# Notebook: a nanobody against an acidic helix face on UPF0102 protein A3E39_00830

A glutamate gives this site its character. It sits on a helix of the target with its acidic side chain facing the binder, and more acids lie around it, beside a small greasy patch. The target is UPF0102 protein A3E39_00830, from a candidate-phylum bacterium; the binder is a nanobody. Structures and outcomes alike are computed here, and none comes from an assay. Whether any of these designs really binds is unknown.

Target sequence: MTQERRDLGARGEDLAADFFVKRGFRVIAKNWRCRAGEIDLVVLKGVDLRVIEVKTRKSLGAGYPEEAVTNRKLDHMEAVIVDFLEHHPGLPEDVHFDVLAIVIAPTGVPSFRYIPDIE

Starting nanobody: QVQLQESGGGLVQAGGSLRLSCAASGNISSIKAMGWYRQAPGKEREFVAGITKSGLKKYADSVKGRFTISRDNAKNTVYLQMNSLKPEDTAVYYCAVSSGYGVRNVGNMDYWGQGTQVTVSS

Predicted structure:
């Protein structure tokens, strides 16, 4: 992963956290990792527990990054969230998997597309 | 292929309970999720509850708090405990399985049972 991609990914994850905080969610994890993989963002509002796949790109044309998540990525997200829940007792068992797609304009202004329940 | 054997449907009074079972057999090694779906007369088939191979549970909003999905891995059987039943729960309930995790979308399910009737009288 190039330095530019790493910086863009970190920027996107910060924007995603802010996106959900502004909508009343609490961020309970960022970049959680285990041997099965990693998940970008876990957010909670009451009993509404969501795992967010964050997809970010700079504006190089029209449109948002590909919103689809592969079955392999879903397998990894599933395995990681199971591990996460074992380490955080008391969280809701009904987990939603979502995508937040982010486009960052050359000016630095972000645009968002939120796709809930991608599963 | 995969064979699904459903049981536990029937007639019950409002406020009552039923427990549905679905046993999966055959070539089940690729199955990642199992779920329950229902279809009332004149309506589209809809998601009720699902459970993944890893044990994550998912519910439609209309049944949260009343229905509980569980799985017995040794028997490859999934259960749906339905409590506080209402007349609007009346439907044919179907078991289905998928090689993916996307249980909320009916179109993602690969194999279907024949269905079991649940009738809730007022």
């Amino acid at each position: 992963m190039t330095q530019e991609r790493r910086d863009l990914g970190a920027r996107g994850e910060d924007l995603a956290a802010d996106f959900f905080v502004k909508r009343g969610f609490r961020v309970i994890a960022k970049n959680w990792r285990c041997r099965a993989g990693e998940i970008d963002l876990v957010v909670l509002k009451g009993v509404d527990l969501r795992v967010i796949e964050v997809k970010t790109r700079k504006s190089l044309g029209a449109g948002y990054p590909e919103e689809a998540v592969t079955n392999r990525k879903l397998d990894h997200m599933e395995a990681v969230i199971v591990d996460f829940l074992e380490h955080h007792p008391g969280l809701p068992e009904d987990v939603h998997f979502d995508v937040l797609a982010i486009v960052i304009a050359p000016t630095g202004v972000p645009s968002f597309r939120y796709i809930p329940d991608i599963e | 292929q995969v064979q699904l054997q459903e049981s536990g449907g029937g007639l019950v009074q409002a406020g009552g309970s039923l427990r549905l079972s679905c046993a999966a057999s055959g070539n089940i090694s690729s199955i990642k999720a199992m779920g329950w779906y229902r279809q009332a007369p004149g309506k589209e088939r809809e998601f009720v509850a699902g459970i993944t191979k890893s044990g994550l549970k998912k519910y439609a909003d209309s049944v949260k708090g009343r229905f509980t999905i569980s799985r017995d891995n040794a028997k490859n059987t999934v259960y749906l405990q339905m409590n506080s039943l209402k007349p609007e729960d009346t439907a044919v309930y179907y078991c289905a399985v998928s090689s993916g995790y996307g249980v909320r979308n009916v179109g993602n399910m690969d194999y279907w049972g024949q269905g079991t009737q649940v009738t809730v009288s007022s």

Numbering runs sequentially along each chain, so the nanobody numbers follow no antibody scheme. The glutamate is target Glu78. Near it on the helices are Asn71, Leu74, Asp75, Ala79, Ile81 and Val82; Glu93, Asp94, Val95, Phe97 and Glu119 complete the surroundings.

In the starting model, binder Lys32 (CDR1) pairs with target Asp75. In CDR2, Thr52 and Ser54 hydrogen-bond to Glu78, Leu56 rests against Glu78, Ile81 and Val82, and Lys58 pairs with Glu119. Framework Lys64 pairs with Asp94. In CDR3, Tyr101 covers Leu74, Asp75 and Glu78, while Arg104 pairs with Asp94 and Glu119. This nanobody is the first parent.

## Round 1: Leu56→Tyr, Lys57→Tyr, Lys58→Met, Gly102→Tyr

Three swaps fall in CDR2 and one, Gly102→Tyr, in CDR3. The four-swap variant's predicted engagement with the target likely fades, so the parent stays.

In the parent, Leu56 lies on the greasy patch, Lys58 holds Glu119 through opposite charge, and Lys57 and Gly102 only graze the target. The variant's placement is too uncertain for its new contacts to be read. One plausible factor is charge: Tyr57 and Met58 remove two positive side chains from beside an acidic surface. The round cannot divide the blame among the four.

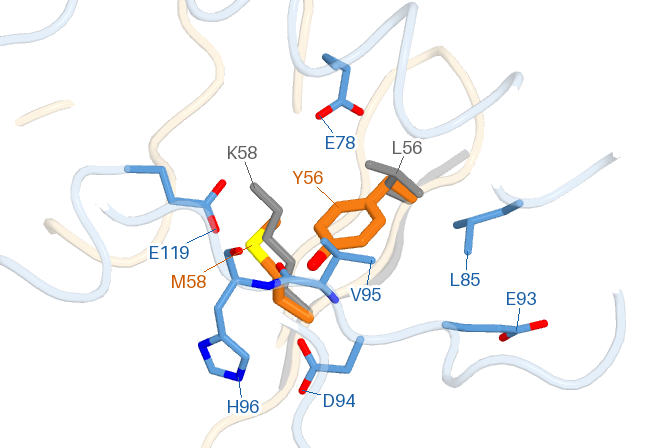
Leu56→Tyr and Lys58→Met, laid onto the earlier design's pose near target Glu78, Glu93, Val95 and Glu119, with old side chains gray, new ones orange and target residues blue. These views use one predicted model apiece and draw its polar contacts as dashes; the description keeps to bonds found in a majority of the models.

## Round 2: Lys32→Arg, Ser54→Gln

One swap is in CDR1, the other in CDR2. By the model's reckoning, the double variant is a stronger binder than the parent, and both swaps carry forward.

Arg32 keeps the salt bridge that Lys32 made with target Asp75. At position 54, serine's hydrogen bond to Glu78 gives way to glutamine's packing on Glu78 and Ala79. Leu56, itself unchanged, now also reaches Phe97. The longer glutamine probably helps by covering more of the helix, though the gain belongs to the pair.

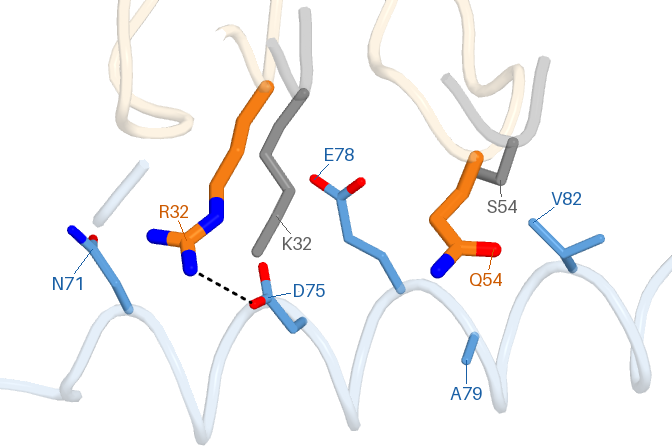
Ser54→Gln and Lys32→Arg, with target Asn71, Asp75, Glu78, Ala79 and Val82.

## Round 3: Leu56→Tyr, Tyr101→Arg, Gly102→Arg

Leu56→Tyr returns, now beside two arginines in CDR3. The triple variant's affinity for the target is estimated to be far lower than that of the parent, which stays in place.

The parent's Leu56 touches Glu78, Ile81, Val95 and Phe97. Its Tyr101 packs on Leu74, Asp75 and Glu78 and hydrogen-bonds to Asp75, while Gly102 merely brushes Glu119. No reliable arrangement emerges for the three replacements. Tyrosine's polar hydroxyl may sit poorly where leucine meets greasy side chains, but the arginines could be equally responsible.

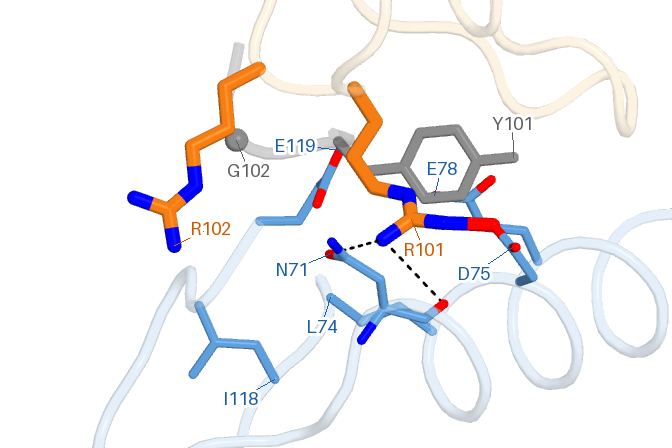
Tyr101→Arg and Gly102→Arg, with target Asn71, Leu74, Asp75, Glu78 and Glu119.

## Round 4: Lys57→Phe, Tyr101→Phe

Phenylalanine goes into CDR2 at position 57 and into CDR3 at position 101. With both swaps, the binder is predicted to hold the target less firmly, and the parent stays.

Lys57 forms a salt bridge with target Glu93; Phe57 only skims Glu93, Asp94 and Val95. Tyr101 loses its hydrogen bond to Asp75 and its packing on Leu74 and Glu78, and Phe101 rests on Asn71 and Asp75 instead. Lys58 gains a hydrogen bond to the backbone of Val95. The likely cost is polar: phenylalanine offers neither lysine's charge nor tyrosine's hydroxyl. Which site matters more is left open.

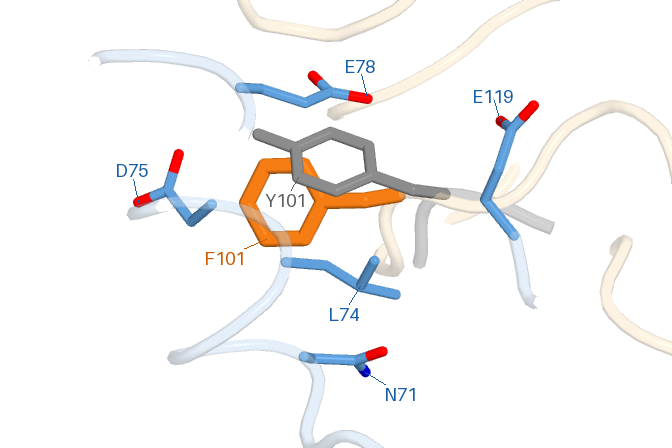
Tyr101→Phe, with target Asn71, Leu74, Asp75, Glu78 and Glu119.

## Round 5: Thr52→Ile, Gln54→Asp, Leu56→Ile

All three swaps sit in CDR2. Together they likely disfavor complex formation strongly, by the model's estimate, and the parent stays.

Before the change, Thr52 hydrogen-bonds to target Glu78 and packs on it, Gln54 covers Glu78 and Ala79, and Leu56 fills the greasy patch. Afterwards the modelled placement is too unsure to interpret. Asp54 would bring a negative charge to a spot that faced Glu78, so repulsion is a reasonable suspect, though not an isolated one.

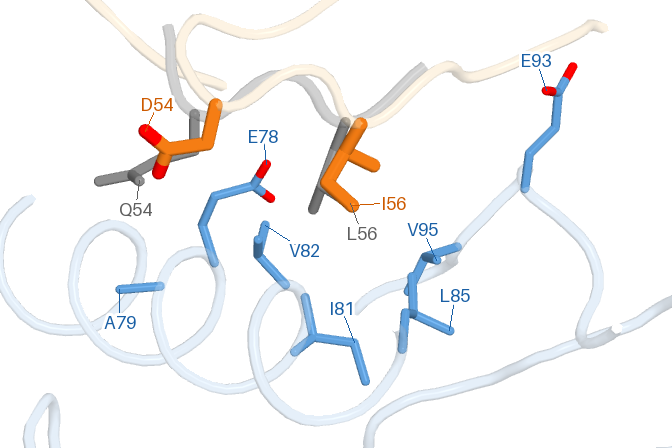
Leu56→Ile and Gln54→Asp, with target Glu78, Ala79, Ile81, Val82 and Val95.

## Round 6: Leu56→Tyr, Tyr59→Phe

These two CDR2 swaps again include tyrosine at 56. The binder bearing them is predicted to engage the target far less tightly than the parent does, and the parent stays.

Leu56 has its usual greasy neighbors to lose. Tyr59 touches the target through its own backbone, which hydrogen-bonds to Asp94, so Tyr59→Phe does not directly remove that bonding group. The new contacts cannot be trusted. The polar hydroxyl at position 56 is again a possible cause, with Phe59 a confounder.

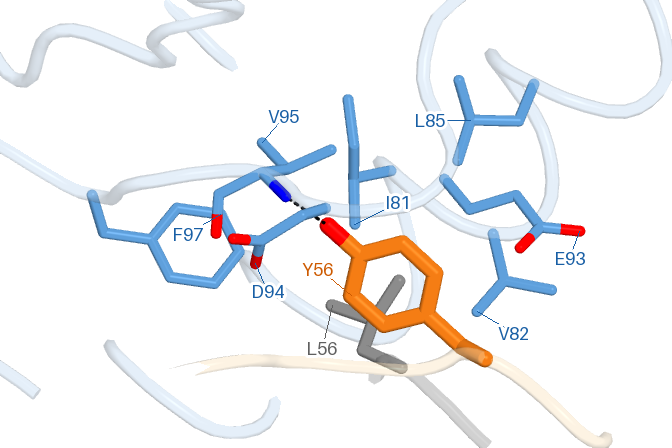
Leu56→Tyr, with target Ile81, Val82, Glu93, Val95 and Phe97.

## Round 7: Ser99→Trp, Val103→Leu

Both swaps enlarge CDR3 side chains at the edge of the interface. The double variant's predicted engagement with the target likely fades, and the parent stays.

Ser99 grazes Asn71 and Val103 grazes Glu119; neither replacement finds a lasting contact. Nearby, Tyr101 gains packing on Asn71 and a hydrogen bond to its backbone, but leaves Glu78. The larger side chains may disturb the loop without earning a contact of their own. The listed contacts do not fully explain the drop.

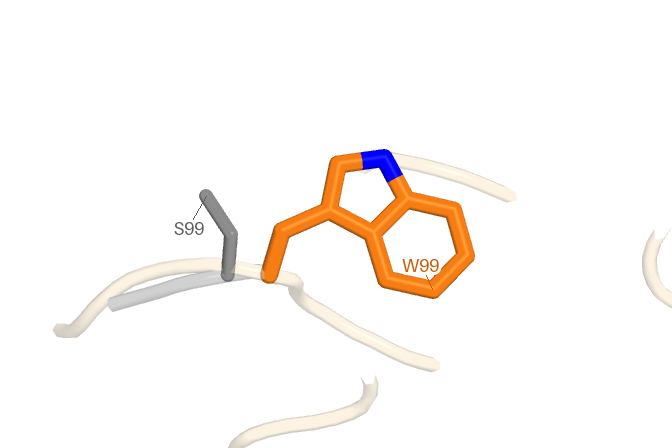
Ser99→Trp, with no target residue close enough to be drawn.

## Round 8: Ala33→Val, Gln54→Ala, Tyr101→His

One swap falls in each CDR. By the model's reckoning, the triple variant is a stronger binder than the parent, and all three swaps carry forward.

Position 33 has no steady target contact before or after. Ala54 still packs on Glu78 and Ala79 despite its small size. His101 hydrogen-bonds to both Asn71 and Asp75 and packs on Asn71, Leu74 and Glu119, whereas Tyr101 bonded only to Asp75. Lys58 gains a bond to the backbone of Val95. There are losses too: Thr52 drops its hydrogen bond to Glu78, and Leu56 its packing there. Histidine's second polar partner may help outweigh them, but the three swaps are not separated.

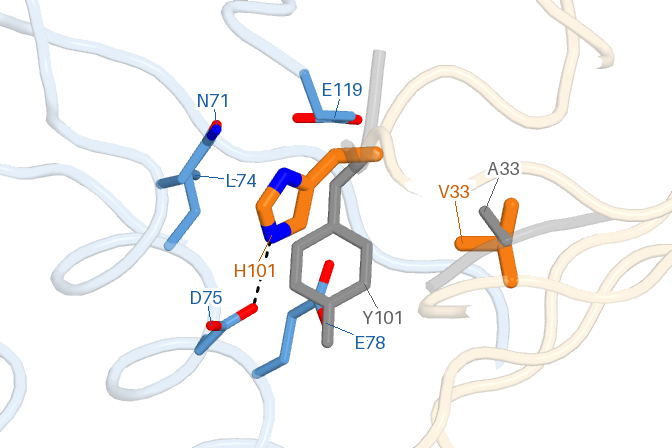
Tyr101→His and Ala33→Val, with target Asn71, Leu74, Asp75, Glu78 and Glu119.

## Round 9: Thr52→Lys, Gly102→Asn

One swap is in CDR2, the other in CDR3. The double variant's affinity for the target is estimated to be higher than that of the parent, and both swaps carry forward.

Thr52 only packs on Glu78 in this parent. Lys52 keeps that packing and adds salt bridges to Glu78 and Glu119. Asn102 packs on Glu119, which Gly102 barely reached. Leu56 regains Glu78, Lys58 pairs with Asp94, and Ala54 lets go of Ala79. A positive charge between two acids is the likeliest benefit, although Asn102 may contribute.

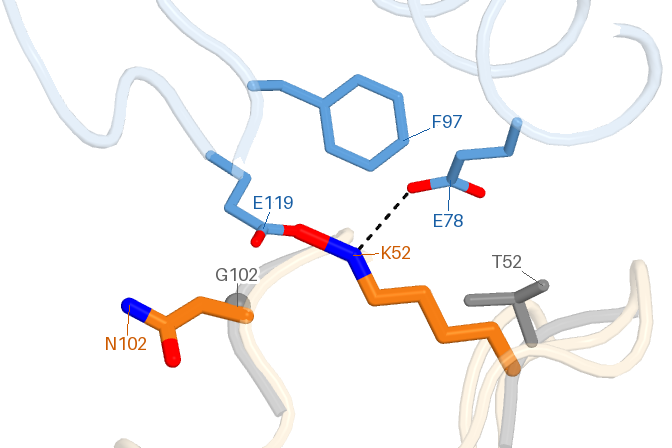
Thr52→Lys and Gly102→Asn, with target Glu78, Phe97 and Glu119.

## Round 10: Arg32→Gln, Leu56→Gly, Asn102→Lys

The swaps touch one residue in each CDR. With all three, the binder is predicted to hold the target far less firmly, and the parent stays.

Arg32 pairs with Asp75 and packs on it and Asn71. Leu56 covers Glu78, Ile81, Val82 and Phe97, and Asn102 packs on Glu119. The variant's own contacts are unreadable. Glycine has no side chain to cover the greasy patch, which probably hurts; losing Arg32's charge may hurt as well.

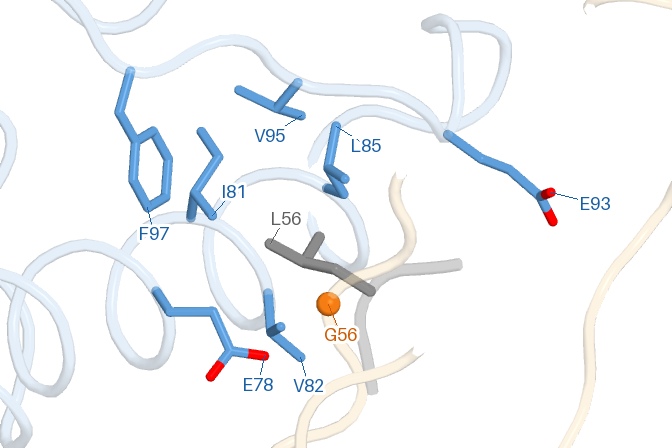
Leu56→Gly, with target Glu78, Ile81, Val82, Val95 and Phe97.

## Round 11: Lys57→Thr, Lys58→Tyr, Asn105→Arg, Asn108→Asp

Two swaps sit in CDR2 and two in CDR3. The four together likely favor complex formation, by the model's estimate, and all carry forward.

Lys58 gives up salt bridges to Asp94 and Glu119. Tyr58 keeps the hydrogen bond to the backbone of Val95 and packs on Asp94 and Val95. Arg105 gains a hydrogen bond to the backbone of Glu119, where Asn105 had no steady contact. Thr57 still only skims the target, and position 108 stays out of contact. Tyrosine may suit this spot by combining an aromatic face with a polar group, but Arg105 could matter as much.

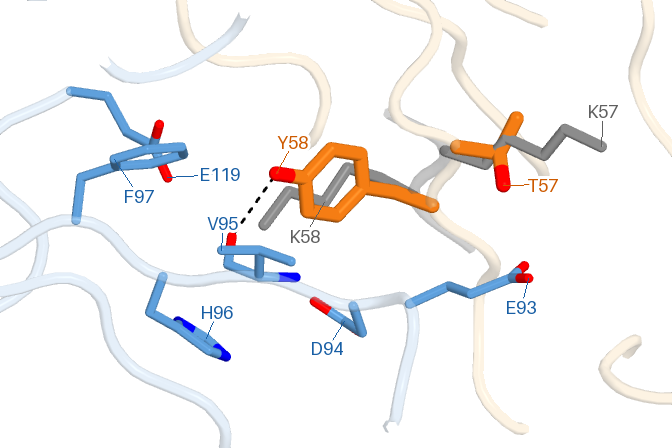
Lys58→Tyr and Lys57→Thr, with target Glu93, Asp94, Val95, Phe97 and Glu119.

## Round 12: Leu56→Ile, Tyr59→Trp, His101→Asn

Two swaps are in CDR2 and one in CDR3. The binder bearing them is predicted to engage the target far less tightly than the parent does, and the parent stays.

Ile56 touches the same four residues as Leu56, and Trp59 just grazes Glu93. Asn101 keeps the bond to Asn71 but loses the one to Asp75; it packs on Leu74 and Glu119. Elsewhere, Lys52 loses Glu119, Tyr58 loses its packing on Val95, and Lys64 loses Asp94. The missing salt bridges plausibly account for part of the fall, but not for which swap causes it.

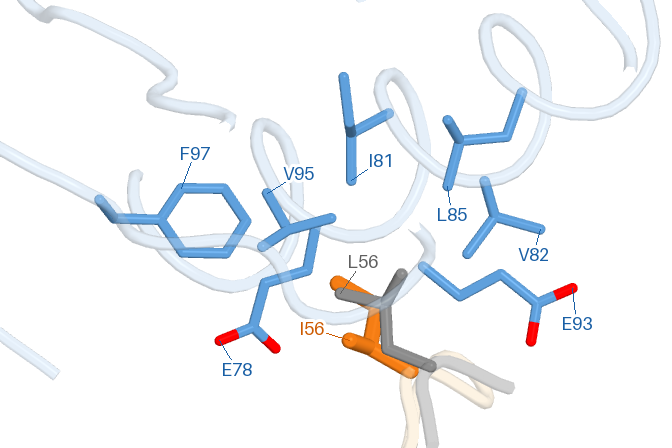
Leu56→Ile, with target Glu78, Ile81, Val82, Val95 and Phe97.

## Round 13: Leu56→His, Arg104→Lys

One swap is in CDR2, the other in CDR3. The double variant's predicted engagement with the target likely fades by a wide margin, and the parent stays.

His56 leaves the greasy patch to pack on Glu93 and hydrogen-bond to its backbone. Lys104 preserves the salt bridge with Asp94. Tyr58 loses both its packing on Val95 and its bond to that residue's backbone, and Lys64 releases Asp94, while Ala54 gains Ala79. Trading a greasy side chain for a polar one is the likelier problem, since position 104 keeps its partner.

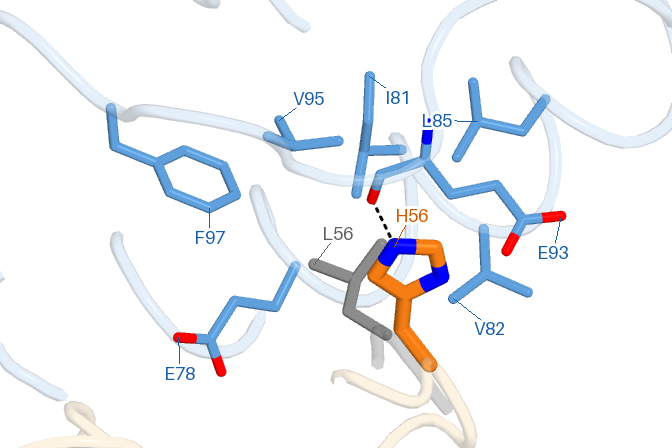
Leu56→His, with target Glu78, Ile81, Val82, Glu93 and Phe97.

## Round 14: Tyr58→Trp, Asn102→Asp

The swaps again pair CDR2 with CDR3. By the model's reckoning, the double variant is a far weaker binder than the parent, which stays.

Trp58 still packs on Asp94 but loses Val95, both the packing and the backbone hydrogen bond. Asp102, like Asn102, only brushes Glu119. Lys52 loses its salt bridge with Glu119. A new negative charge near that glutamate is probably unwelcome, though Trp58's lost contacts offer a rival explanation.

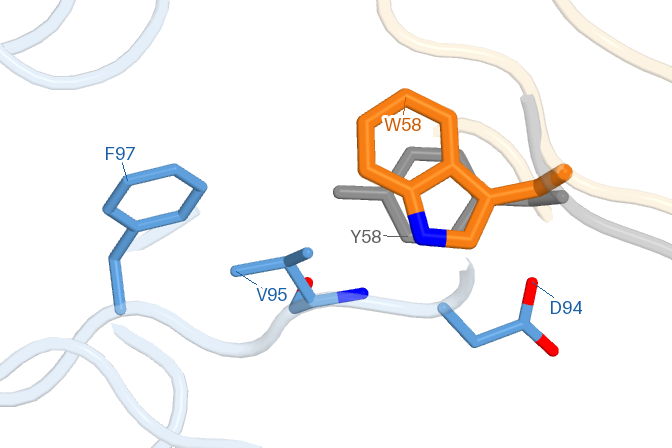
Tyr58→Trp, with target Asp94, Val95 and Phe97.

## Round 15: Ala54→Asp, Leu56→Ile, His101→Tyr

Two CDR2 swaps join the return of tyrosine at 101. The triple variant's affinity for the target is estimated to be lower than that of the parent, which stays.

The whole binder settles in a different pose. Asp54 packs on Asp94, hydrogen-bonds to it through its own backbone, and also bonds to His96. Ile56 moves to His96, and Tyr101 to Val95 and Phe97. Asp54 also places like charge beside Asp94, a probable penalty. With the pose changed, no single swap can be judged.

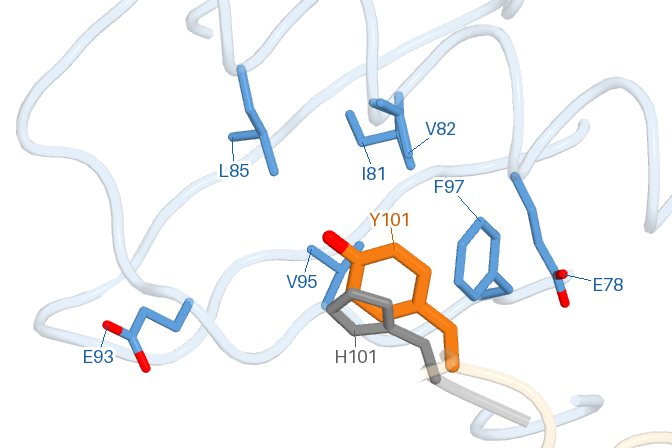
His101→Tyr, with the old binder laid onto the new pose near target Glu78, Ile81, Val82, Val95 and Phe97.

## Round 16: Ala54→Val, Tyr58→Phe, His101→Arg, Asn102→His

Two swaps lie in CDR2 and two in CDR3. With all four, the binder is predicted to hold the target far less firmly, and the parent stays.

Val54 trades Glu78 for Val82. Phe58 moves to Phe97, losing Asp94, Val95 and the backbone bond. Arg101 keeps Asn71 and Leu74 and adds salt bridges to Asp75 and Glu78; His102 packs on Glu119 and bonds to its backbone. Arg32 loses its packing on Asn71. Phenylalanine's missing hydroxyl may be costly, yet the new CDR3 contacts leave the size of the fall unexplained.

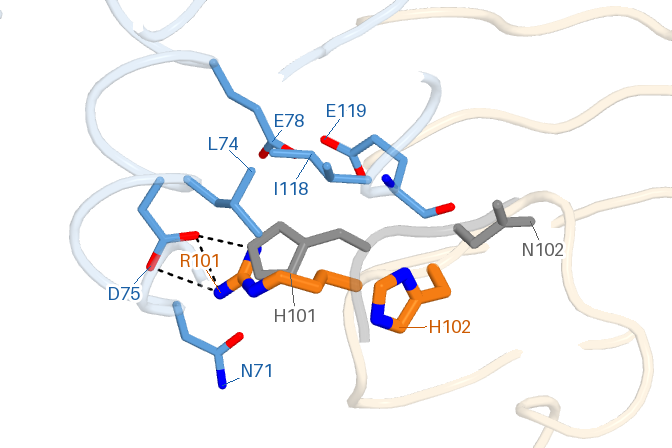
His101→Arg and Asn102→His, with target Asn71, Leu74, Asp75, Glu78 and Glu119.

## Round 17: Lys52→Thr, Lys53→Arg

Both swaps are neighbors in CDR2. Together they likely disfavor complex formation, by the model's estimate, and the parent stays.

Thr52 packs on Glu78 and hydrogen-bonds to it, but the salt bridges from Lys52 to Glu78 and Glu119 are gone. Arg53 barely meets Asp75, where Lys53 had no steady contact. Arg104 switches from Asp94 to Glu119. The lost charge at 52 is the likely reason, as Arg53 changes little at the interface.

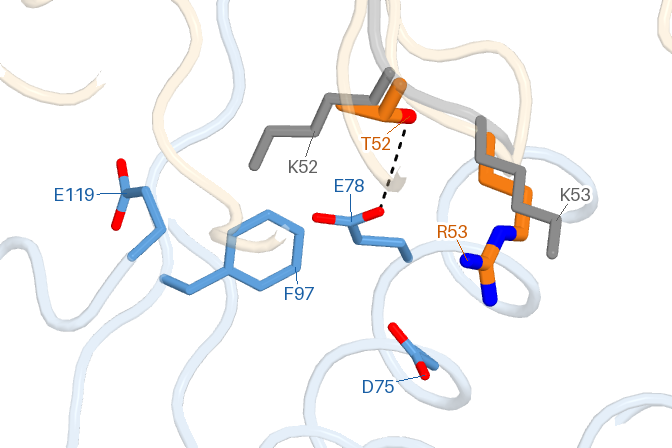
Lys52→Thr and Lys53→Arg, with target Asp75, Glu78, Phe97 and Glu119.

## The overall best and what the site wants

The overall best is the parent formed in round 11, predicted to be far stronger than the starting nanobody. The model places its interface with confidence.

Final nanobody: QVQLQESGGGLVQAGGSLRLSCAASGNISSIRVMGWYRQAPGKEREFVAGIKKAGLTYYADSVKGRFTISRDNAKNTVYLQMNSLKPEDTAVYYCAVSSGHNVRRVGDMDYWGQGTQVTVSS

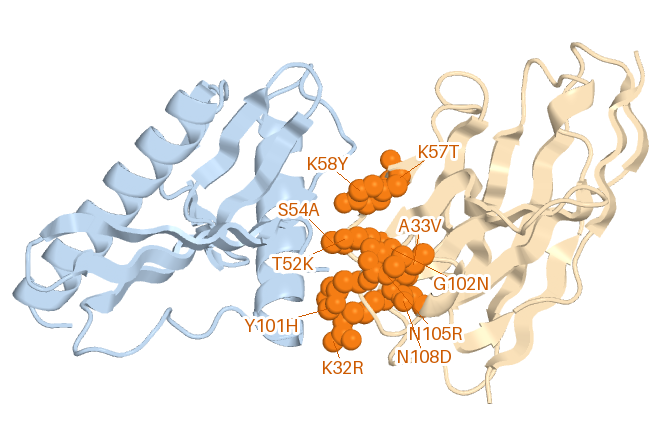
The whole final complex, target pale blue and binder pale orange, with side chains that differ from the start as orange spheres.

The predictions favor a greasy anchor ringed by positive charge. Leucine at binder position 56 covers Ile81, Val82 and Phe97; tyrosine, isoleucine, glycine and histidine there all appear only in weaker variants, though always with other swaps. Lysine at 52 suits Glu78 and Glu119, and its exchange with threonine points the same way in both directions. Arginine at 32 answers Asp75, while Lys64 and Arg104 answer Asp94.

Position 101 favors a side chain that can bond to Asn71 and Asp75, as histidine does. Position 58 favors tyrosine, which packs on Asp94 and Val95 and bonds to the latter's backbone; tryptophan and phenylalanine lose that bond. Arg105 adds a bond to the backbone of Glu119. Position 54 accepts a small alanine.

The predictions advise against polar groups at 56, lost positive charge at 52, and new acids at 54 or 102, close to the target's own. Most swaps were tested in company, so these are leanings rather than rules, and added contacts alone do not guarantee a better prediction.